# Reading the interface between a minibinder and a STAS/SEC14 domain

The surface this binder covers is mostly helical, with nonpolar side chains and exposed backbone lying beside acidic residues, and with a strand and loops along its border. It belongs to a STAS/SEC14 domain-containing protein from Xanthomonadaceae. The binder, a 75-residue minibinder, meets it with two helices.

Target sequence: MSMSRVVDGPGFRIRYDGQPGYLRAHVYDGTDSLQVSMAMWRMLGEECRAVGANRLLVLEELDSTVDLADVAQVIDSMVDAGFRTVRIAFVELLDDIQGSEHGEILCLERGIIIRTFSDEDAARRWLMYGD

Starting binder sequence: SEEEKRLEALAEALNEILKVLAADYRDAKLQMDEVPAGSEEWLRLKQKAADIGKEAVKNYKKFRAAKARLKELRQ

Folding the sequences together gives this model.
């Protein structure tokens, strides 16, 4: 039986499930924005530290996306939250736009190991066994 | 203003370039999944993705600068 709990953020919810070798976080019930994204990554970083996770699978199910001009600020918050030491597989559930690839590229330039997927099984395989 | 119109056109052009680069980046990464890790083709695709990424960062910096100037002109 996996450990599971739900935490409320400002304008969204996160369901955490501890898995063998990684933390699974389902982010849902909200609309994305600069402020929501910054809060989300701060909370995700706090949880990774609390449970000792260095591999994170994020399933993002929020409406809308962060404006491209603001993506760098979101990434700064990810660095501040400690994500240079946590490998991230990011799954887009509602949005298939190219913004997630911009985020991936910019994250990698800042030393954050992240890859974006539309399929959770592919994300998990990469997170655990990929390059 | 004339400068504002020029900056808007530049930001739009840079946004389109970034969309193309993002698609090319994803294509290279997906092709890497189709070949053995560490193979010659895998290494070529990895370098291709890295080069695309560098170009994307360069254009993103220009995009950010254009948006920042527009914000200054409109305050």
């Amino acid at each position: 039986m996996s450990m599971s709990r739900v935490v409320d953020g400002p304008g969204f919810r996160i369901r955490y499930d501890g898995q063998p070798g990684y933390l699974r976080a389902h982010v849902y019930d909200g609309t994305d924005s600069l402020q929501v994204s910054m809060a989300m990554w701060r909370m995700l970083g706090e949880e990774c530290r609390a449970v000792g996770a260095n591999r994170l699978l994020v399933l993002e199910e929020l409406d809308s996306t962060v404006d491209l001009a603001d993506v760098a600020q979101v990434i700064d918050s990810m660095v501040d939250a400690g994500f240079r030491t946590v490998r991230i597989a990011f799954v887009e559930l509602l949005d298939d736009i190219q913004g997630s690839e911009h985020g991936e590229i910019l994250c990698l330039e800042r030393g954050i190991i992240i890859r974006t997927f539309s399929d959770e099984d592919a994300a998990r395989r990469w997170l655990m066994y990929g390059d | 203003s004339e400068e504002e119109k020029r900056l808007e056109a530049l930001a739009e052009a840079l946004n389109e370039i970034l969309k193309v680069l993002a698609a090319d980046y994803r294509d290279a990464k997906l092709q890497m999944d189709e070949v053995p890790a560490g193979s010659e083709e895998w290494l070529r695709l990895k370098q291709k993705a890295a080069d695309i990424g560098k170009e994307a960062v360069k254009n993103y910096k220009k995009f950010r600068a254009a948006k920042a100037r527009l914000k200054e002109l409109r305050q």

All structures and binding effects here come from a computer model, not from measurement. Each mutant is made from, and compared with, the template, meaning the best design so far. Mutations are always in the binder.

## Helix 2 and the middle of helix 1

Q: Binder G53, in helix 2, only grazes target I105. True or false: G53L would cost the binder some of its binding.

A: True, predicted binding falls sharply. The model finds no reliable placement for the mutant. Glycine probably lets the helix approach the target more closely than leucine allows.

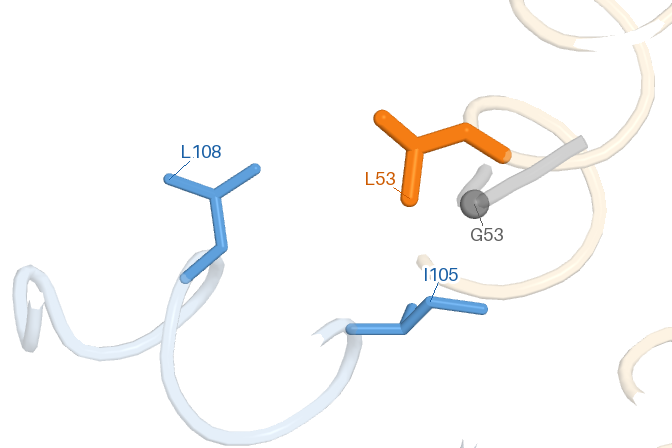
G53L is shown with the old residue in gray, the new one in orange, and target I105 and L108 in blue. Dashes in these pictures mark polar contacts in a single prediction; the text goes by what most predictions agree on, which may be fewer bonds.

Q: Binder Y60 hydrogen-bonds to the backbone of target L68 and A72 and rests against L68, A72 and L106. Is the Y60T mutant going to bind worse?

A: Yes, far worse in the prediction, with no dependable bound structure. Threonine keeps a hydroxyl but is probably too short to reach the same backbone or fill the ring's space.

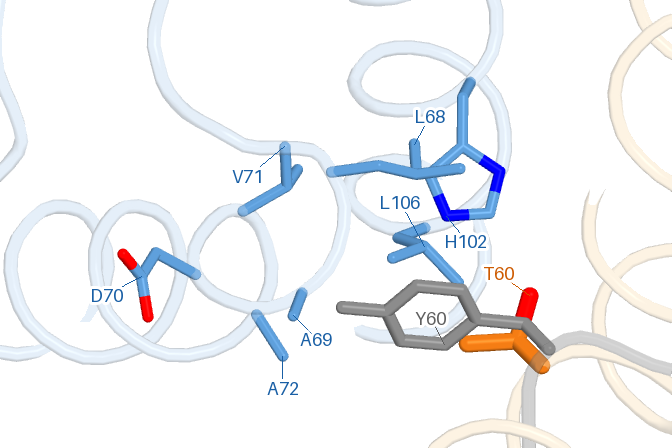
Y60T is shown with target L68 through A72, H102 and L106.

Q: Binder A22, in helix 1, sits against target H102. Rate A22R as a modification to the binder.

A: Very harmful, by the model's estimate. The complex becomes uncertain, suggesting that a long, charged side chain does not fit where a methyl group did.

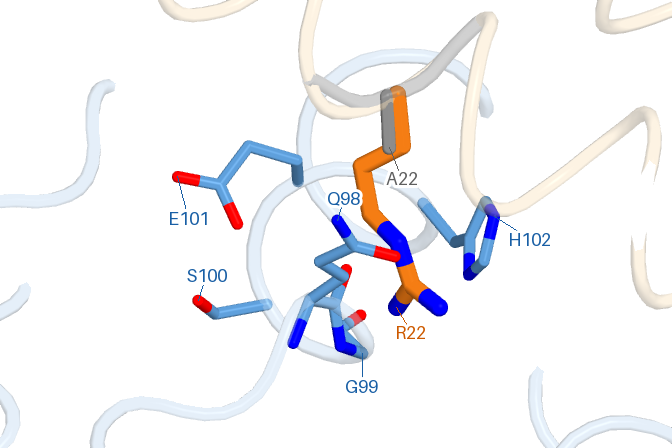
A22R is overlaid on the template's pose beside target Q98 through H102.

Q: Binder Y60 combines nonpolar contacts with hydrogen bonds to the target's backbone. What's the verdict on Y60L?

A: Unfavourable, with much weaker predicted binding and no settled arrangement of the partners. Leucine lacks both ring and hydroxyl, so hydrophobicity alone appears insufficient.

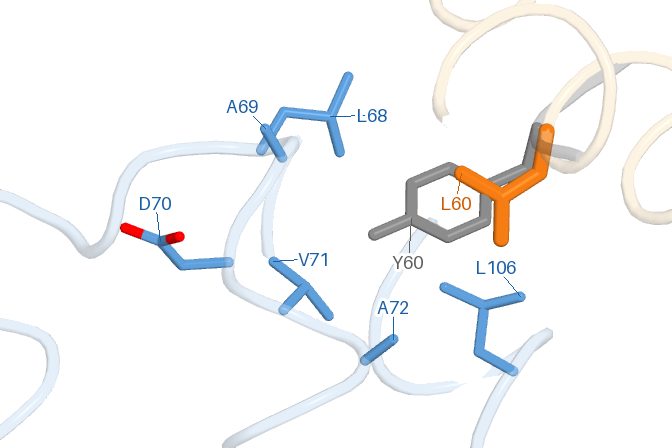
Y60L is overlaid on the template's pose near target L68 through A72 and L106.

Q: Binder F63, a turn further along helix 2, lies against target L68 and A69. True or false: F63V would weaken binding.

A: True, and the computed loss is large. The mutant cannot be positioned reliably. Valine may fall short of this nonpolar patch, and its branched shape is also less suited to a helix.

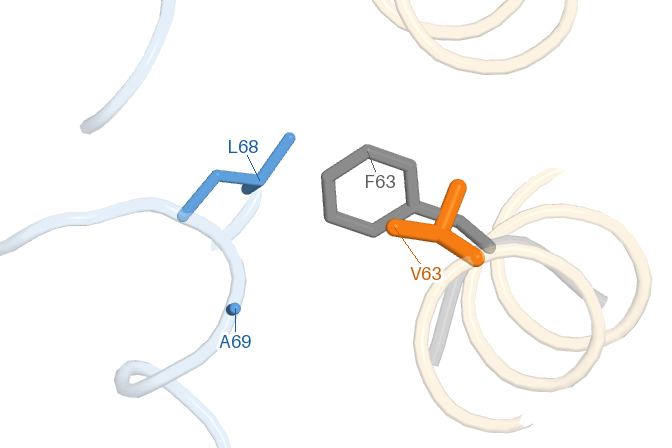
F63V is overlaid on the template's pose next to target L68 and A69.

## Helix 1 and the charged patch

Q: Binder Y25 lies across target E104 and I105. Is the Y25N mutant going to bind worse?

A: Yes, it is expected to bind far worse. No trustworthy complex emerges. Asparagine is polar, but probably lacks the length to cover target I105.

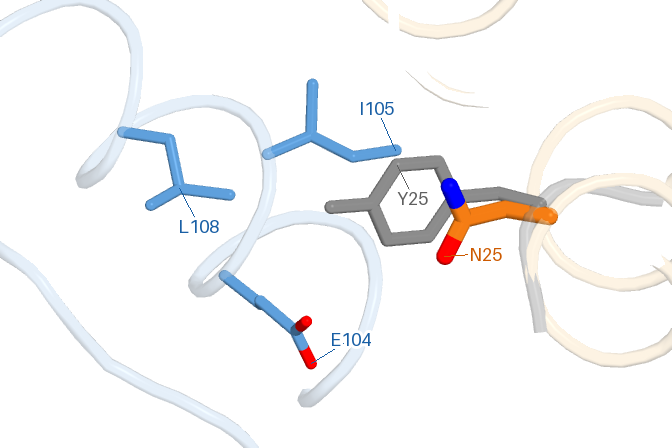
Y25N is overlaid on the template's pose with target E104, I105 and L108.

Q: Y25F removes just the hydroxyl from the binder ring that meets target E104 and I105. How does it rate?

A: Very harmful to predicted binding, leaving the binder's placement unresolved. The tyrosine shows no hydrogen bond to the target, so its contacts do not explain the loss. A long side chain with a polar tip may suit this partly charged site.

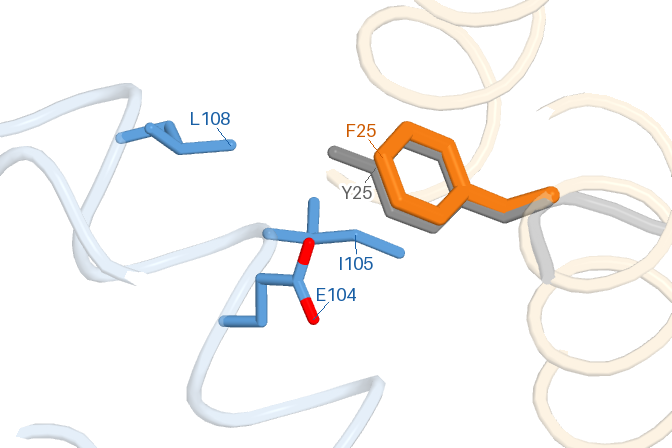
Y25F is overlaid on the template's pose with target E104, I105 and L108.

Q: Binder R26 leans on target E101 and forms a salt bridge with it. What's the verdict on R26L?

A: Unfavourable: modelled binding is much weaker, and the bound geometry is uncertain. Leucine cannot pair with a carboxylate, so the missing positive charge is a likely cause.

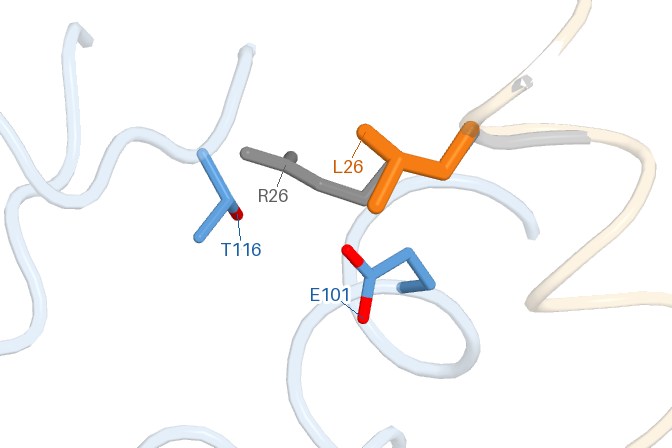
R26L is overlaid on the template's pose beside target E101 and T116.

Q: Binder L30 makes only glancing contact with target R115. True or false: L30I would cost some binding.

A: True, a great deal of it in the prediction, which gives no reliable complex. So light a contact does not explain this. Isoleucine branches closer to the backbone and might disturb the helix, but that is conjecture.

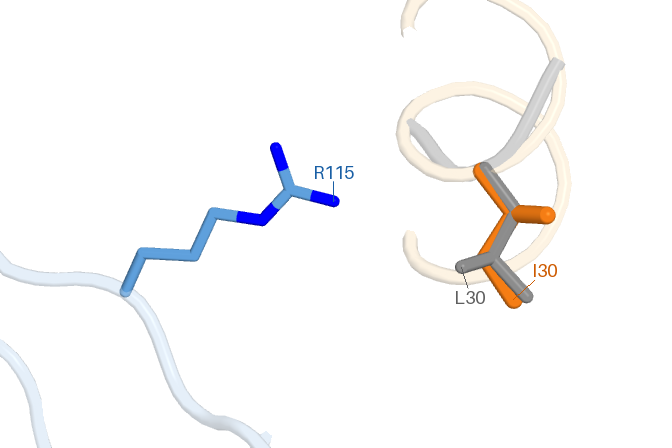
L30I is overlaid on the template's pose near target R115.

## The aromatic residues of helix 2

Q: Binder F63 covers target L68 and A69. Is the F63Y mutant, with its added hydroxyl, going to bind worse?

A: Yes, far worse according to the model, which cannot place it with confidence. The hydroxyl may crowd the site or lack a polar partner. Together with F63V, this suggests a need for a large, wholly nonpolar side chain.

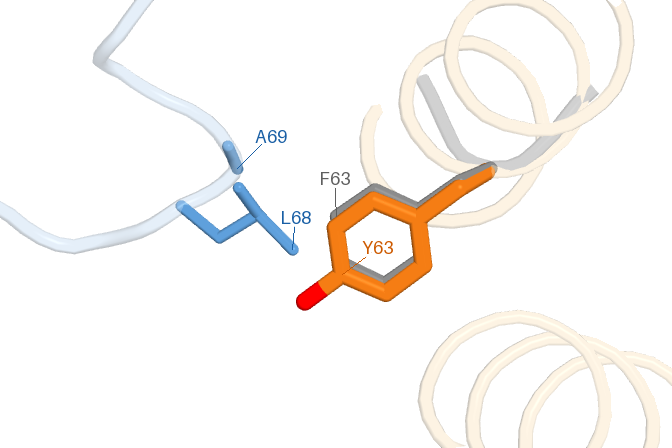
F63Y is overlaid on the template's pose beside target L68 and A69.

Q: Binder Y60 sits among target L68, A72 and L106 and bonds to the backbone there. Rate Y60E.

A: Very harmful to computed binding. The glutamate touches target H102 and L106, but the tyrosine's backbone hydrogen bonds are gone. Hydrogen bonds from the binder's L18 backbone to target H102, and from binder R64 to the target's A69 backbone, also disappear. A carboxylate cannot donate as a hydroxyl does, and its charge probably suits these nonpolar surroundings poorly.

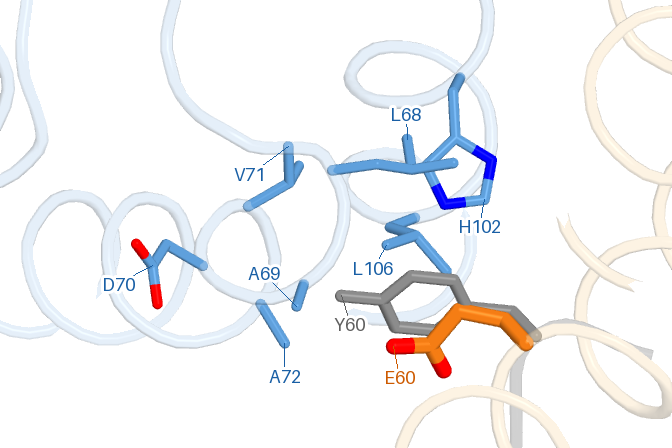
Y60E is shown with target L68 through A72, H102 and L106.

## Helix 1 near target Q98

Q: Binder A23 has no consistent contact with the target. What's the verdict on A23Y?

A: Favourable: predicted binding improves, and A23Y joins the template. The tyrosine only brushes target Q98. Elsewhere, binder K29 comes to rest on target R115 despite their like charges, and the binder's L18 backbone loses its hydrogen bond to target H102. These contacts do not clearly explain the gain, though the ring may shift how the helix sits.

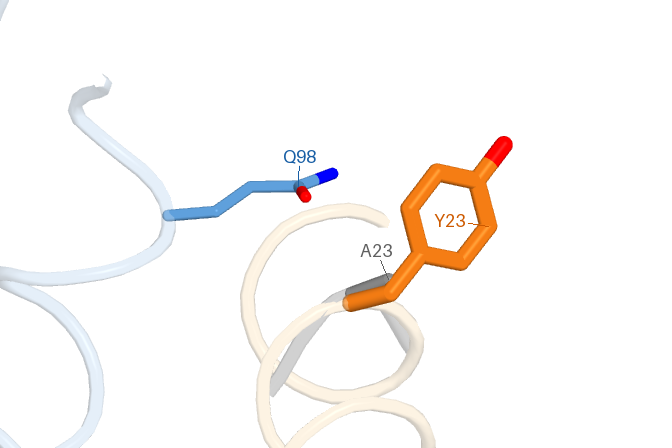
A23Y is shown beside target Q98.

Q: In the template carrying A23Y, binder A22 still touches target H102. True or false: A22Q would cost some binding.

A: True, the predicted loss is large, and no convincing complex forms. Neutral glutamine fares poorly just as arginine did, which points to size more than charge.

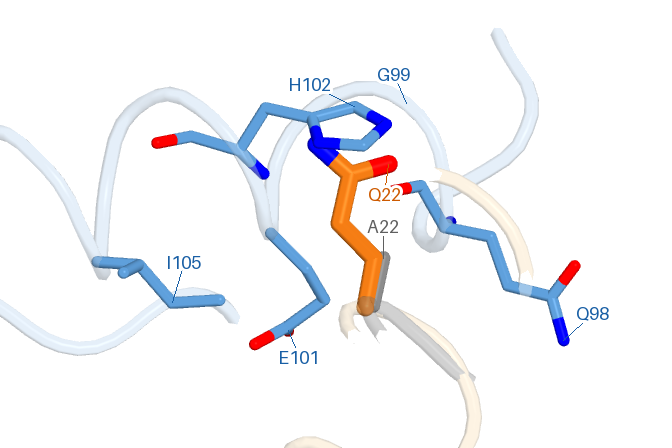
A22Q is overlaid on the template's pose with target Q98, G99, E101, H102 and I105.

## Along the face of helix 2

Q: Binder Y60 now hydrogen-bonds to the backbone of target L68, A69 and A72, while nestling against L68, A72 and L106. Is the Y60R mutant going to bind worse?

A: Yes, far worse in the model, with an uncertain binding position. Arginine has length and hydrogen-bond donors, but it is flexible and charged. The site seems to prefer a hydroxyl held out on a rigid, neutral ring.

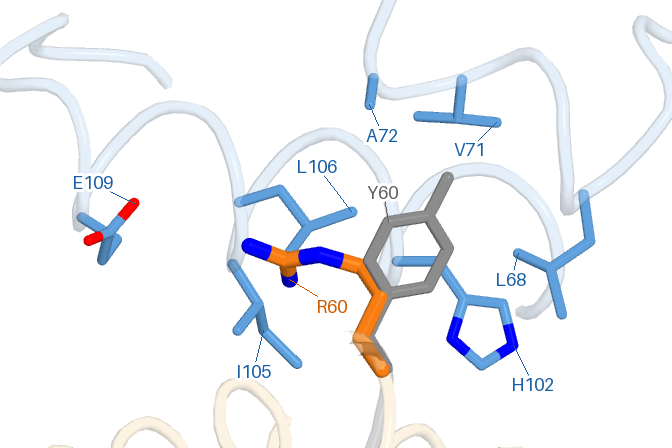
Y60R is overlaid on the template's pose among target L68, V71, A72, H102, I105, L106 and E109.

Q: Binder G53 still just skims target I105. Rate G53L on the template carrying A23Y.

A: Very harmful to predicted binding, again without a dependable complex. The same outcome on both templates supports the idea that there is little room here.

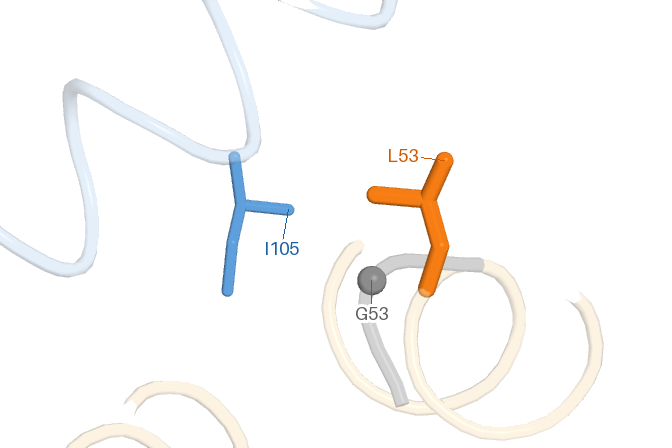
G53L is shown next to target I105.

Q: Binder R64 hydrogen-bonds to the backbone of target A69 and touches A69 and A72. What's the verdict on R64L?

A: Favourable: predicted binding improves greatly, and R64L joins A23Y in the template. Leucine rests on target A69. On the other helix, binder N15 gains hydrogen bonds to target Q98, and the binder's L18 backbone regains its bond to target H102. Binder A22 leaves target H102, the charge of binder K29 draws away from target R115, and binder Y60 gives up its bond to target A69.

A compact nonpolar side chain may suit this alanine-lined surface better than arginine. The distant changes suggest that the whole binder also settles differently.

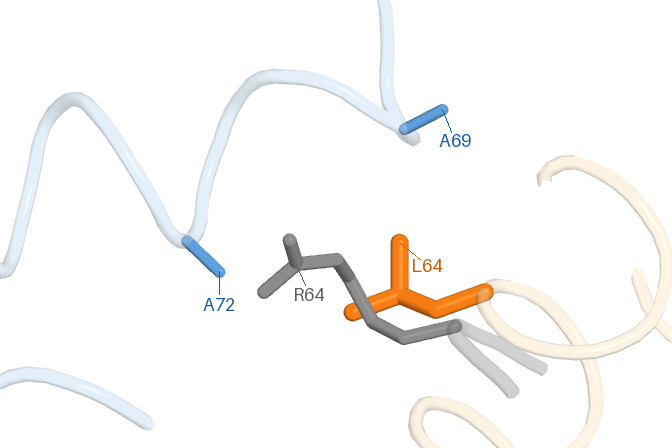
R64L is shown with target A69 and A72.

## Helix 1 around target E101

Q: Binder Y25 now lies against target E101, E104 and I105. True or false: Y25R would cost some binding.

A: False; predicted binding is about the same, and the template keeps tyrosine. Arginine maintains contact with target E104 and I105 and forms salt bridges with E101 and E104. Binder K29 also pairs with those glutamates, but loses its packing against target R115 while their like charges come close. Binder R26 loses hydrogen bonds to target T116 and S118.

The gains and losses plausibly cancel. Arginine shares tyrosine's reach and polar tip, a combination that asparagine and phenylalanine lack, although those were tried on an earlier template.

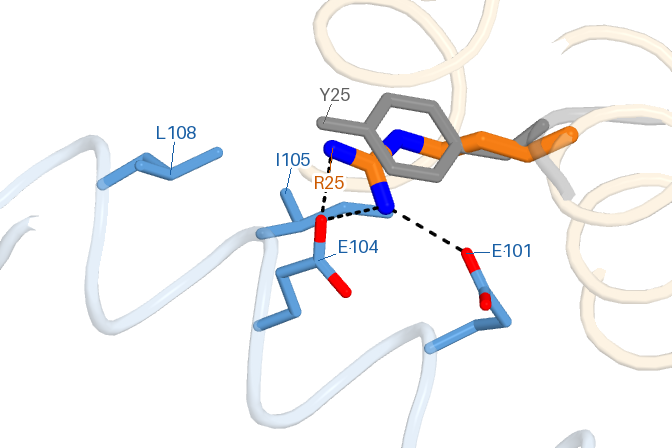
Y25R is shown with target E101, E104, I105 and L108.

Q: Binder A22 now tucks against target I97 and Q98. Is the A22Y mutant going to bind worse?

A: Yes, it is predicted to bind far worse. The tyrosine touches target I97, E101 and H102 and hydrogen-bonds to E101. However, binder N15 loses its backbone hydrogen bond to target Q98, and binder L18 loses both its contact with target L68 and its backbone bond to target H102. The ring probably wedges the helix away, costing more than its own contacts return.

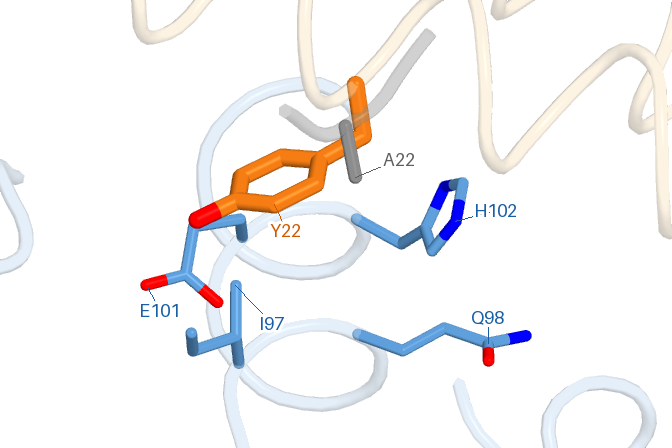
A22Y is shown among target I97, Q98, E101 and H102.

## The whole interface

The best design is A23Y+R64L, which is predicted to bind far better than the start and has a confidently modelled interface.

Final binder sequence: SEEEKRLEALAEALNEILKVLAYDYRDAKLQMDEVPAGSEEWLRLKQKAADIGKEAVKNYKKFLAAKARLKELRQ

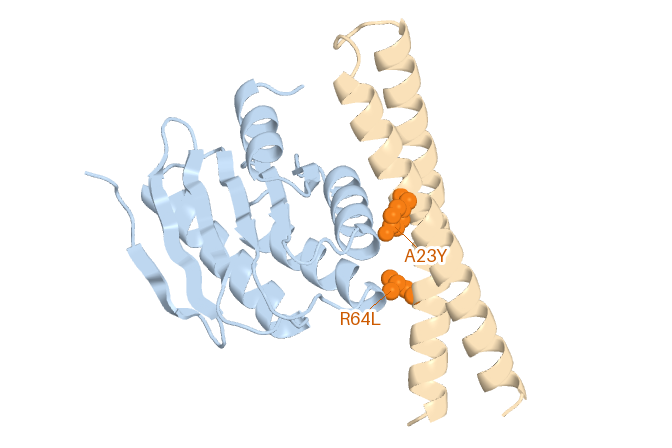
The final complex is shown with the target in pale blue, the binder in pale orange, and the A23Y+R64L side chains as orange spheres.

On binder helix 2, the predictions favor close, largely nonpolar packing. Position 60 calls for tyrosine, which bonds to the backbone of target L68 and A72 and reaches target L106. Phenylalanine at 63 and leucine at 64 cover the patch around target A69. Glycine at 53 appears to leave room for binder A56 and V57 to meet target I105 and E109.

On binder helix 1, they favor a small alanine at 22 beside tyrosine at 23, which touches target I97 in the final complex. Position 25 accepts a long side chain with a polar tip, either tyrosine or arginine, and position 30 prefers leucine to isoleucine. Arginine at 26 pairs with target D95 and E101 and hydrogen-bonds to target S100, T116 and S118. On either side of this centre, binder N15 and L18 bond to target Q98 and H102, and binder D33 pairs with target R115, though these positions were not varied.

The predictions argue against adding bulk at binder positions 22 and 53, replacing the aromatics at 60 and 63, shortening residue 25 or removing its polar tip, and losing the charge at 26. They also caution against trusting a mutation because it looks conservative or makes a new local contact: the favored side chains seem to be those that let both helices sit well on the target.